# Substitutions in a minibinder against a DUF302 protein

The target is a DUF302 domain-containing protein from Gammaproteobacteria.

Target sequence: MALQLTRLALLAFLVLGASAANAQPQRDHYDRVAPADKQFADVVLDLEQAIGDENFAIVGRNDIGDAVRRRGHADFPDAVIVQFCNLEYARQVIEIDPSYMLYMPCRVVAFEQDGRVHAASLLLPTETERAAFNELATTINAAIRRIVDFAVVPLVPSK

Starting binder, the first template: EEEEEKIEEIMEKFRKKFKNISPKEEKFAYRYMKRYLKKGLSPEEVFELLVYKRKAYEKFRKEDQ

Predicted complex (target, then binder):
């Protein structure tokens, strides 16, 4: 009787501990999942339009999924990095502190996971020691959120 | 060809619907037209999609203000 209760209590404690560790959210990460009927190419098209609408220039694409498939992994899921830049934002960050360029991701990603397409980006920190950077980062993060949010709007309007 | 004629038809309707469309907006509209005509949408369906996309983005801008 007492030995069985001790073993059950120990198992329950281990399960609770593992669950708590797995629930820790990622910080400075903005990820959205597109509707099930929105294909990767549709997500990327919206993503790139939103980048342009936020007055960023697209400066590159790294189509990782295609590159991996061409190297012999034929079923590898789609994944792309879209690189973008705004030279006015870059100028302001550099004038504040050039080392803060490390906090500017200058990219968003789209990828397939478990049959769904994601759009995602890191966000800039907004609680650094440089108040001028924190204000600029808040503005840039709002633009990043709009870009990611638009990439996952429904393919057609709801009725 | 026929696709280009459909694209021009949609673009003219888009310009009539929305004044002061920038060259950047036309470039993006062209990319949508190529994508969705290839997927089999009619020119009218593609036009409605462009209107939807533009309105959807405008809503995001308002919600952030």
């Amino acid at each position: 009787m007492a030995l069985q209760l001790t073993r059950l209590a120990l198992l329950a404690f281990l399960v609770l501990g593992a669950s708590a560790a797995n629930a820790q959210p990622q910080r400075d990460h903005y990820d959205r999942v597109a509707p099930a009927d929105k294909q990767f190419a549709d997500v990327v098209l919206d993503l790139e339009q939103a980048i342009g609408d936020e007055n960023f220039a697209i400066v590159g694409r790294n189509d990782i999924g295609d590159a991996v498939r061409r190297r012999g992994h034929a079923d590898f899921p789609d994944a792309v990095i879209v690189q973008f830049c705004n030279l006015e934002y870059a100028r302001q960050v550099i004038e504040i502190d050039p080392s803060y360029m490390l906090y500017m991701p200058c990219r968003v990603v789209a990828f397939e996971q478990d049959g769904r397409v994601h759009a995602a980006s890191l966000l800039l920190p907004t609680e650094t020691e440089r108040a001028a950077f924190n204000e600029l980062a808040t503005t840039i993060n709002a633009a990043i959120r709009r870009i990611v949010d638009f990439a996952v709007v429904p393919l057609v309007p709801s009725k | 060809e026929e696709e280009e004629e459909k694209i021009e038809e949609i673009m003219e309707k888009f310009r009539k619907k929305f004044k002061n469309i920038s060259p950047k907006e036309e470039k993006f509209a062209y990319r949508y037209m190529k994508r969705y005509l290839k997927k089999g949408l009619s020119p009218e369906e593609v036009f409605e999609l462009l209107v939807y996309k533009r309105k959807a983005y405008e809503k995001f801008r308002k919600e952030d203000q």

All structures and binding outcomes here are computed predictions, and none has been measured.

## 1. R31W

Binder R31, in helix 2, touches target L45, pairs with E48 and sits near the target's like-charged R61. Is the R31W variant predicted to be the better binder?

Result: No, predicted worse, so the template stays. Tryptophan loses the salt bridge and only grazes target L45. Binder F28 and Y36 also lose contacts, suggesting that the bulky ring disturbs the helix's fit.

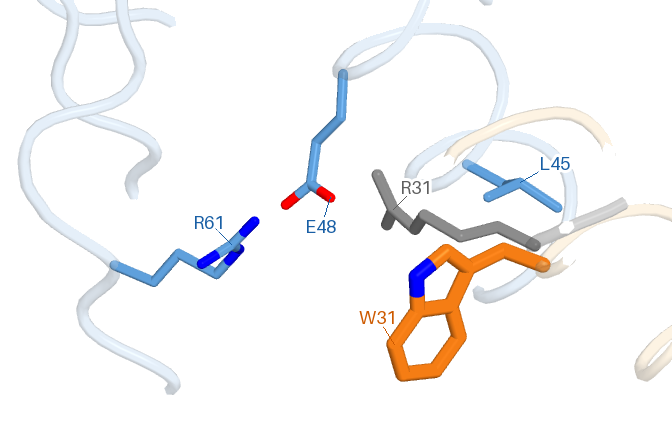
R31W, with the old side chain gray, the new one orange, and target L45, E48 and R61 blue. In every panel, a dashed line is a polar contact in that particular model; the text counts only contacts that most of the models share.

## 2. F28L, R35Y, K53W and F60V

Binder F28 lies against target E48, Q49 and G52, and binder F60 against D149, F150 and V153. Binder R35 and K53 pair with target D42 and D46, respectively. Would F28L, R35Y, K53W and F60V together hurt binding?

Result: Yes, they are predicted to hurt badly and are dropped. The variant cannot be placed reliably on the target. Removing positive charges may matter, but no single substitution can be blamed.

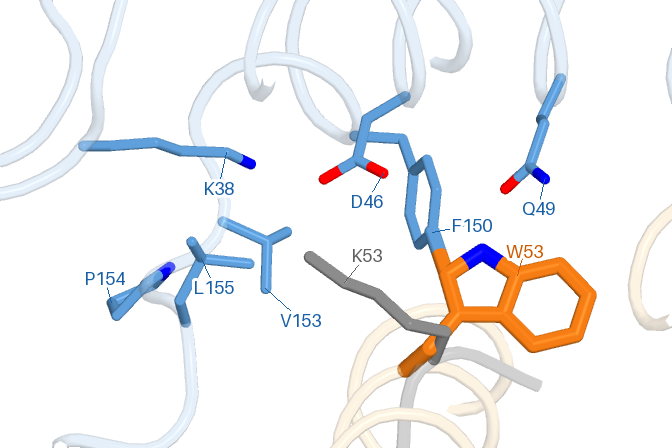
K53W with target K38, D46, F150 and nearby residues.

## 3. F60M

Binder F60, in helix 3, covers target D149, F150 and V153. Weaker or stronger: the binder with F60M?

Result: Predicted stronger, and it becomes the template. Methionine keeps target D149 and F150 and trades V153 for R146. Its flexible chain may follow this target helix better than a rigid ring.

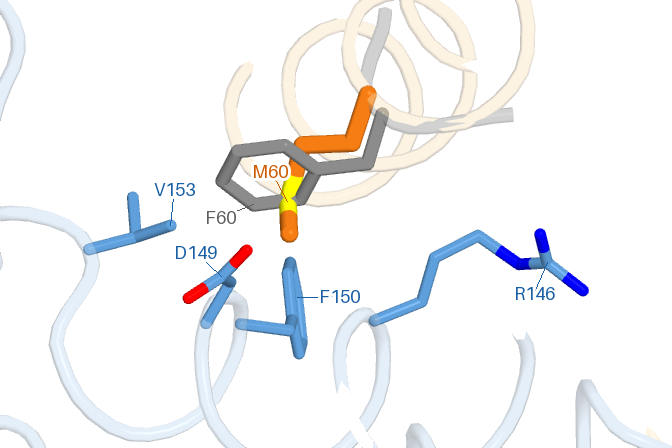
F60M with target R146, D149, F150 and V153.

## 4. D64Q

Binder D64, late in helix 3, forms a salt bridge with target R146. How does D64Q alter recognition of the target?

Result: Predicted recognition is essentially unchanged, and the template stays. Glutamine still touches target R146 and hydrogen-bonds to D149, perhaps offsetting the lost charge pair.

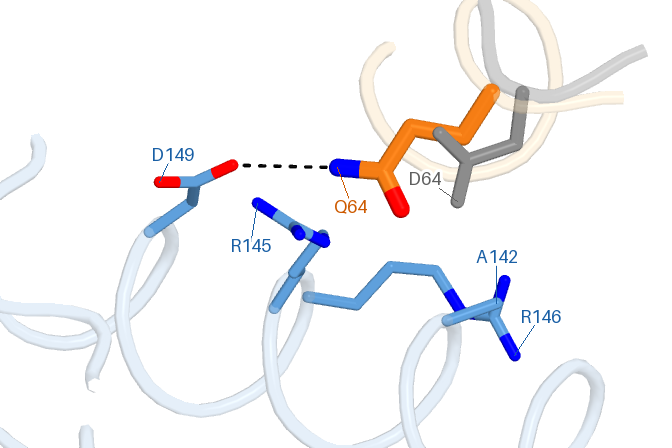
D64Q with target A142, R145, R146 and D149.

## 5. R35W

Binder R35, in helix 2, pairs with target D42, hydrogen-bonds to Q39 and touches L45. Would the R35W variant bind better or worse than the template?

Result: Predicted worse, so R35 stays. Tryptophan rests on target A41 and L45 and hydrogen-bonds to D42. That apparently cannot replace the salt bridge and the Q39 bond.

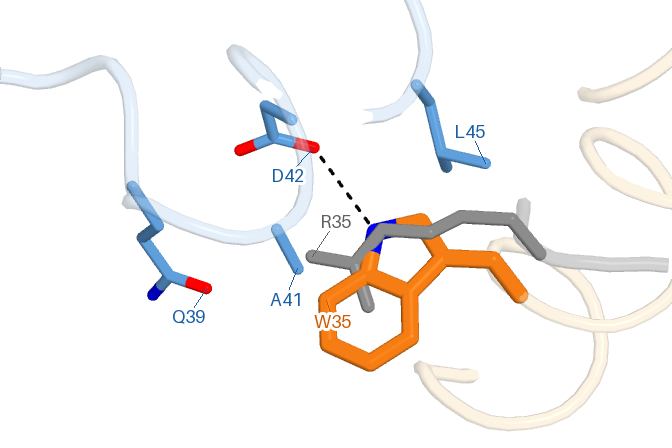
R35W with target Q39, A41, D42 and L45.

## 6. Y57L

Binder Y57, in helix 3, touches target D53 and F150 and hydrogen-bonds to E54. Is the Y57L variant predicted to be the better binder?

Result: Yes, predicted better, and it becomes the template. Leucine gives up the hydrogen bond but nestles among target Q49, A50, D53 and F150. Binder A56 now reaches target F150, and binder R61 switches its salt bridge from target E54 to D53. A smaller nonpolar side chain may let the helix settle more snugly.

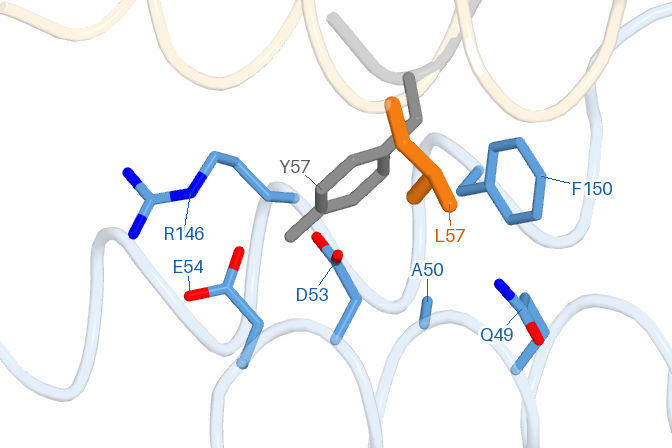
Y57L with target Q49, A50, D53, E54 and F150.

## 7. Y36F

Binder Y36, in helix 2, contacts target D42 and L155, hydrogen-bonding to D42. Would Y36F hurt how the binder sticks?

Result: Yes, it is predicted to hurt, so Y36 stays. Phenylalanine retains only target L155. The two side chains differ by just a hydroxyl, so its hydrogen bonding probably matters.

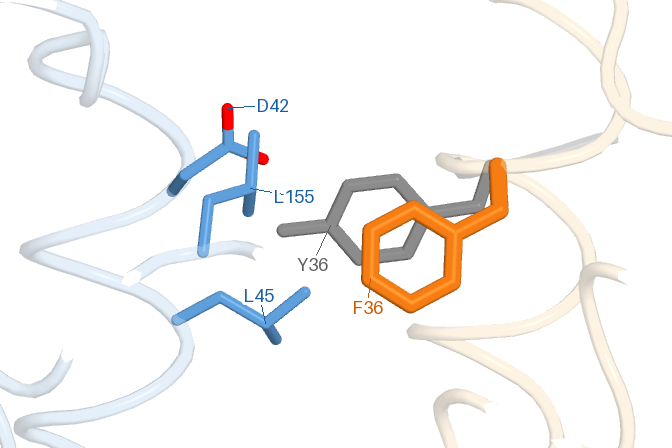
Y36F with target D42, L45 and L155.

## 8. E25Q, Y32R, L41Y and R54Q

Binder Y32, in helix 2, touches target L45 and Q49 and hydrogen-bonds to D46. Binder E25 (helix 2), L41 (a loop) and R54 (helix 3) make no lasting contact. Weaker or stronger: the binder with E25Q, Y32R, L41Y and R54Q?

Result: Predicted stronger, and all four enter the template. Binder R32 forms a salt bridge with target D46, hydrogen-bonds to Q49 and keeps L45. Binder Y41 reaches target V156, while the new glutamines only brush the target. Binder Y36 gains a bond to the backbone of target L155. The charge pair and loop contacts plausibly help, but the individual contributions cannot be separated.

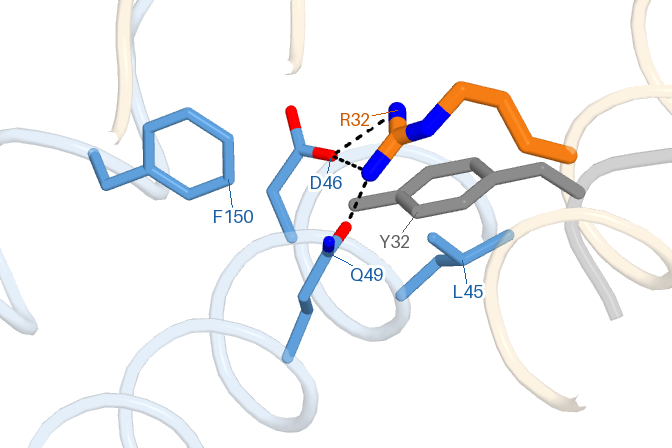
Y32R with target L45, D46, Q49 and F150.

## 9. Y52N

Binder Y52, in helix 3, lies against target loop residues P154, V156 and P157 and hydrogen-bonds to the P154 backbone. How does Y52N alter recognition?

Result: Predicted recognition worsens, so Y52 stays. Asparagine touches only target V156, and binder Y36, Y41 and K53 also lose loop contacts. The ring probably helps hold this proline-rich stretch in place.

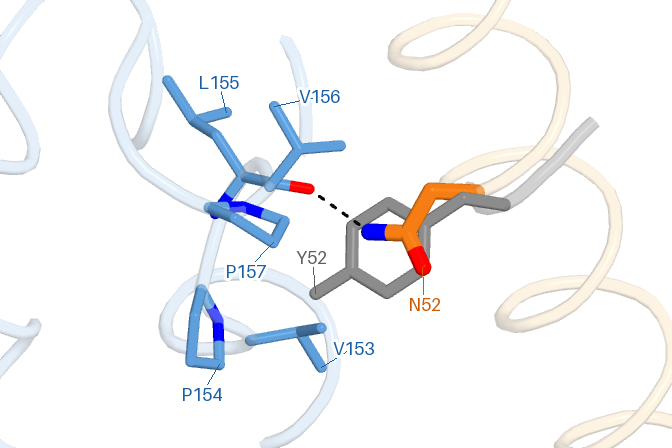
Y52N with target V153 through P157.

## 10. F28Y

Binder F28, in helix 2, rests on target E48 and Q49. Would the F28Y variant bind better or worse than the template?

Result: Neither; it is predicted about the same, and F28 stays. Tyrosine touches the same residues, suggesting that its hydroxyl adds little.

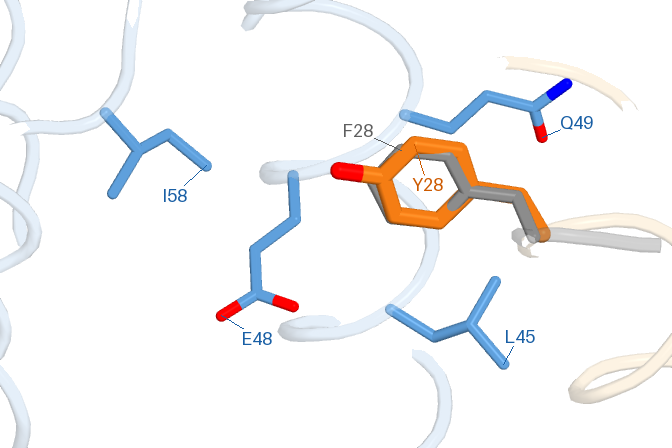
F28Y with target L45, E48, Q49 and I58.

## 11. R35H

Binder R35 hydrogen-bonds to target Q39 and pairs with D42. Is the R35H variant predicted to be the better binder?

Result: No, predicted far worse, and it is dropped. Histidine touches target L45 and hydrogen-bonds to D42, while binder Y36, Y41 and Y52 lose some loop contacts. Like tryptophan, it probably lacks the charge and reach that suit this site.

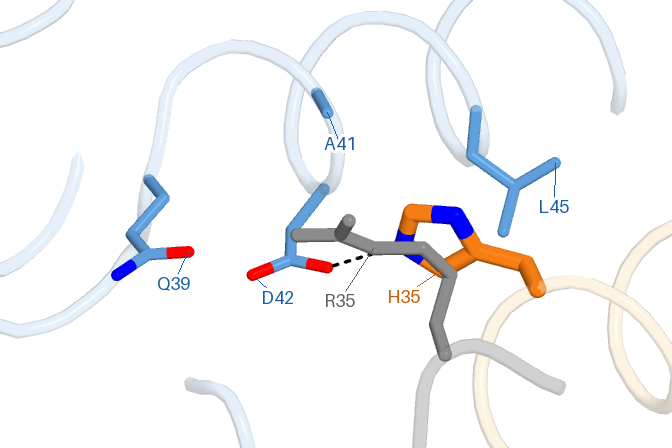
R35H with target Q39, A41, D42 and L45.

## 12. R31K, R35H, K53A and R61K

Binder R31, R35, K53 and R61 pair with target E48, D42, D46 and D53, respectively. K53 also bonds to the target backbone at V153 and P154. Would R31K, R35H, K53A and R61K together hurt binding?

Result: Yes, a large loss is predicted, and the template stays. Both new lysines keep their salt bridges, but histidine only hydrogen-bonds to target D42, and alanine swaps its predecessor's polar contacts for target F150. R35H alone is already very damaging, so the cost of the others is unclear.

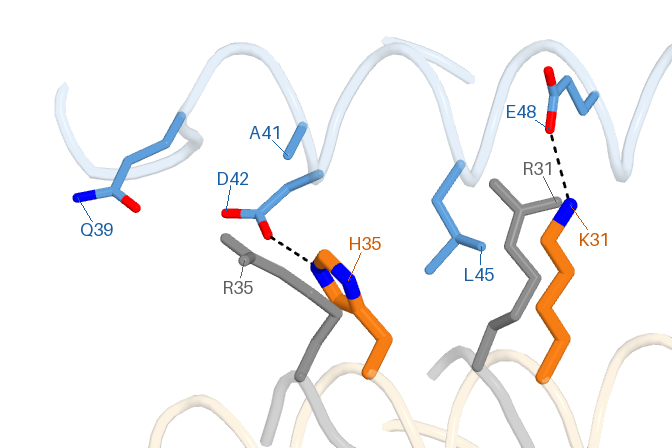
R35H and R31K with target Q39, A41, D42, L45 and E48.

## 13. L49N

Binder L49, in helix 3, sits against target V156. Weaker or stronger: the binder with L49N?

Result: Predicted weaker, so L49 stays. Asparagine leaves target V156 and bonds to the L155 backbone. The nonpolar contact seems worth more than this hydrogen bond.

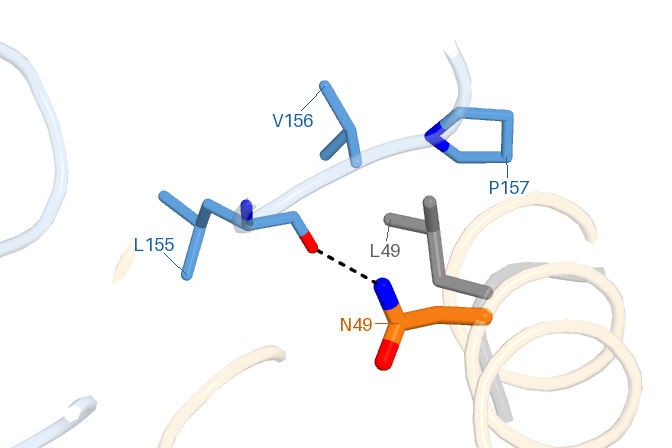
L49N with target L155, V156 and P157.

## 14. R31L

Binder R31 touches target L45 and pairs with E48. How does R31L alter recognition?

Result: Predicted recognition is about the same, and the template stays. Leucine keeps target L45, which binder F28 now also touches. The salt bridge appears dispensable, pointing to bulk or shape as tryptophan's earlier problem.

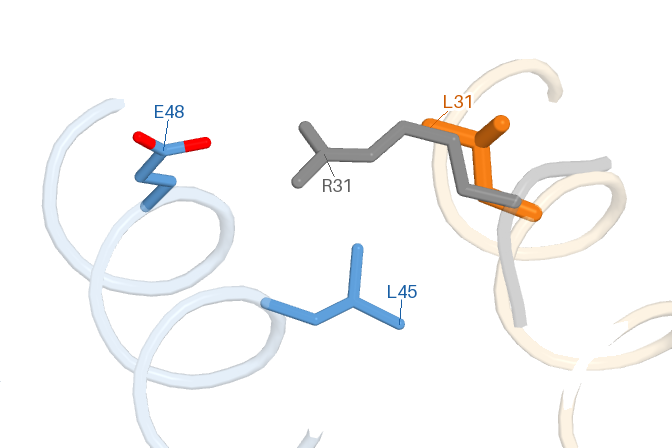
R31L with target L45 and E48.

## 15. R32D

Binder R32 pairs with target D46, hydrogen-bonds to Q49 and touches L45. Would the R32D variant bind better or worse than the template?

Result: Predicted far worse, so R32 stays. Aspartate loses these interactions and puts a negative charge beside target D46, which probably repels it.

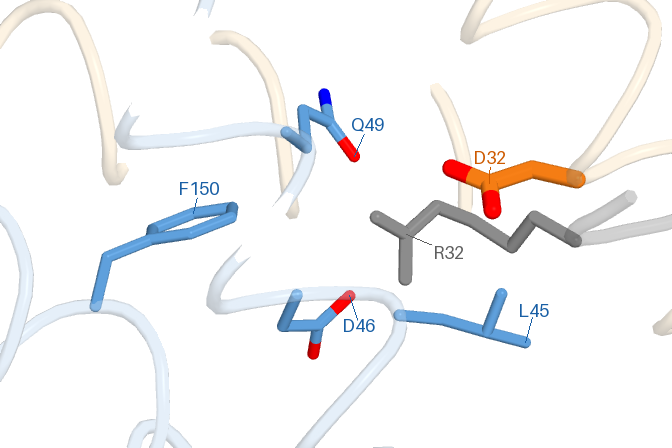
R32D with target L45, D46, Q49 and F150.

## 16. R31K

Binder R31 still meets target L45 and E48. Is the R31K variant predicted to be the better binder?

Result: No, predicted comparable, and the template stays. Lysine touches target L45 without pairing with E48, again suggesting that this salt bridge contributes little.

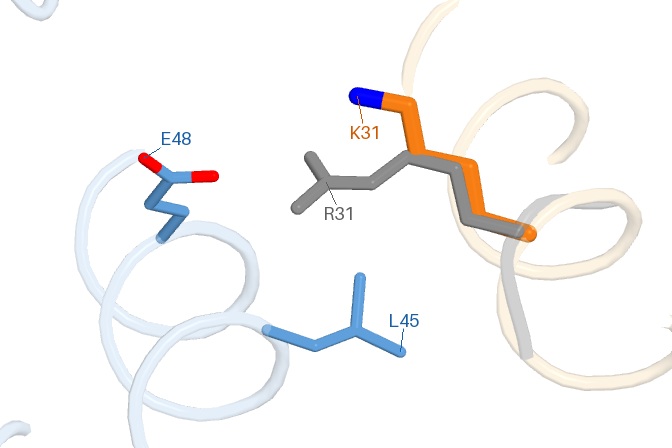
R31K with target L45 and E48.

## What this target wants from a binder

Variant 8 is the best design, predicted to bind far better than the start. It carries E25Q, Y32R, L41Y, R54Q, Y57L and F60M.

Final sequence: EEEEEKIEEIMEKFRKKFKNISPKQEKFAYRRMKRYLKKGYSPEEVFELLVYKQKALEKMRKEDQ

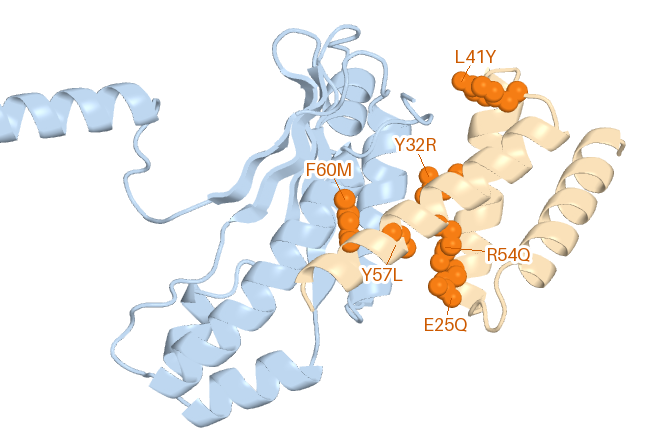
The final complex, with the target pale blue, the binder pale orange and the substituted side chains as orange spheres.

The predictions favor long, positive side chains facing the target's acidic helix, especially binder R35 at target D42 and binder R32 at target D46. Binder K53 also pairs with D46, though it is never tested alone.

Along the target's P154 to P157 loop, they favor tyrosine at binder positions 36 and 52, offering both a ring and a hydrogen bond, and nonpolar leucine at 49. Around target F150, leucine at binder position 57 and methionine at 60 fare better than the original aromatics.

Binder positions 28, 31 and 64 tolerate some change without gain. The predictions argue against an acid at binder position 32, rings at 35, tryptophan at 31, removing the hydroxyl at 36, and short, polar asparagine at 49 or 52.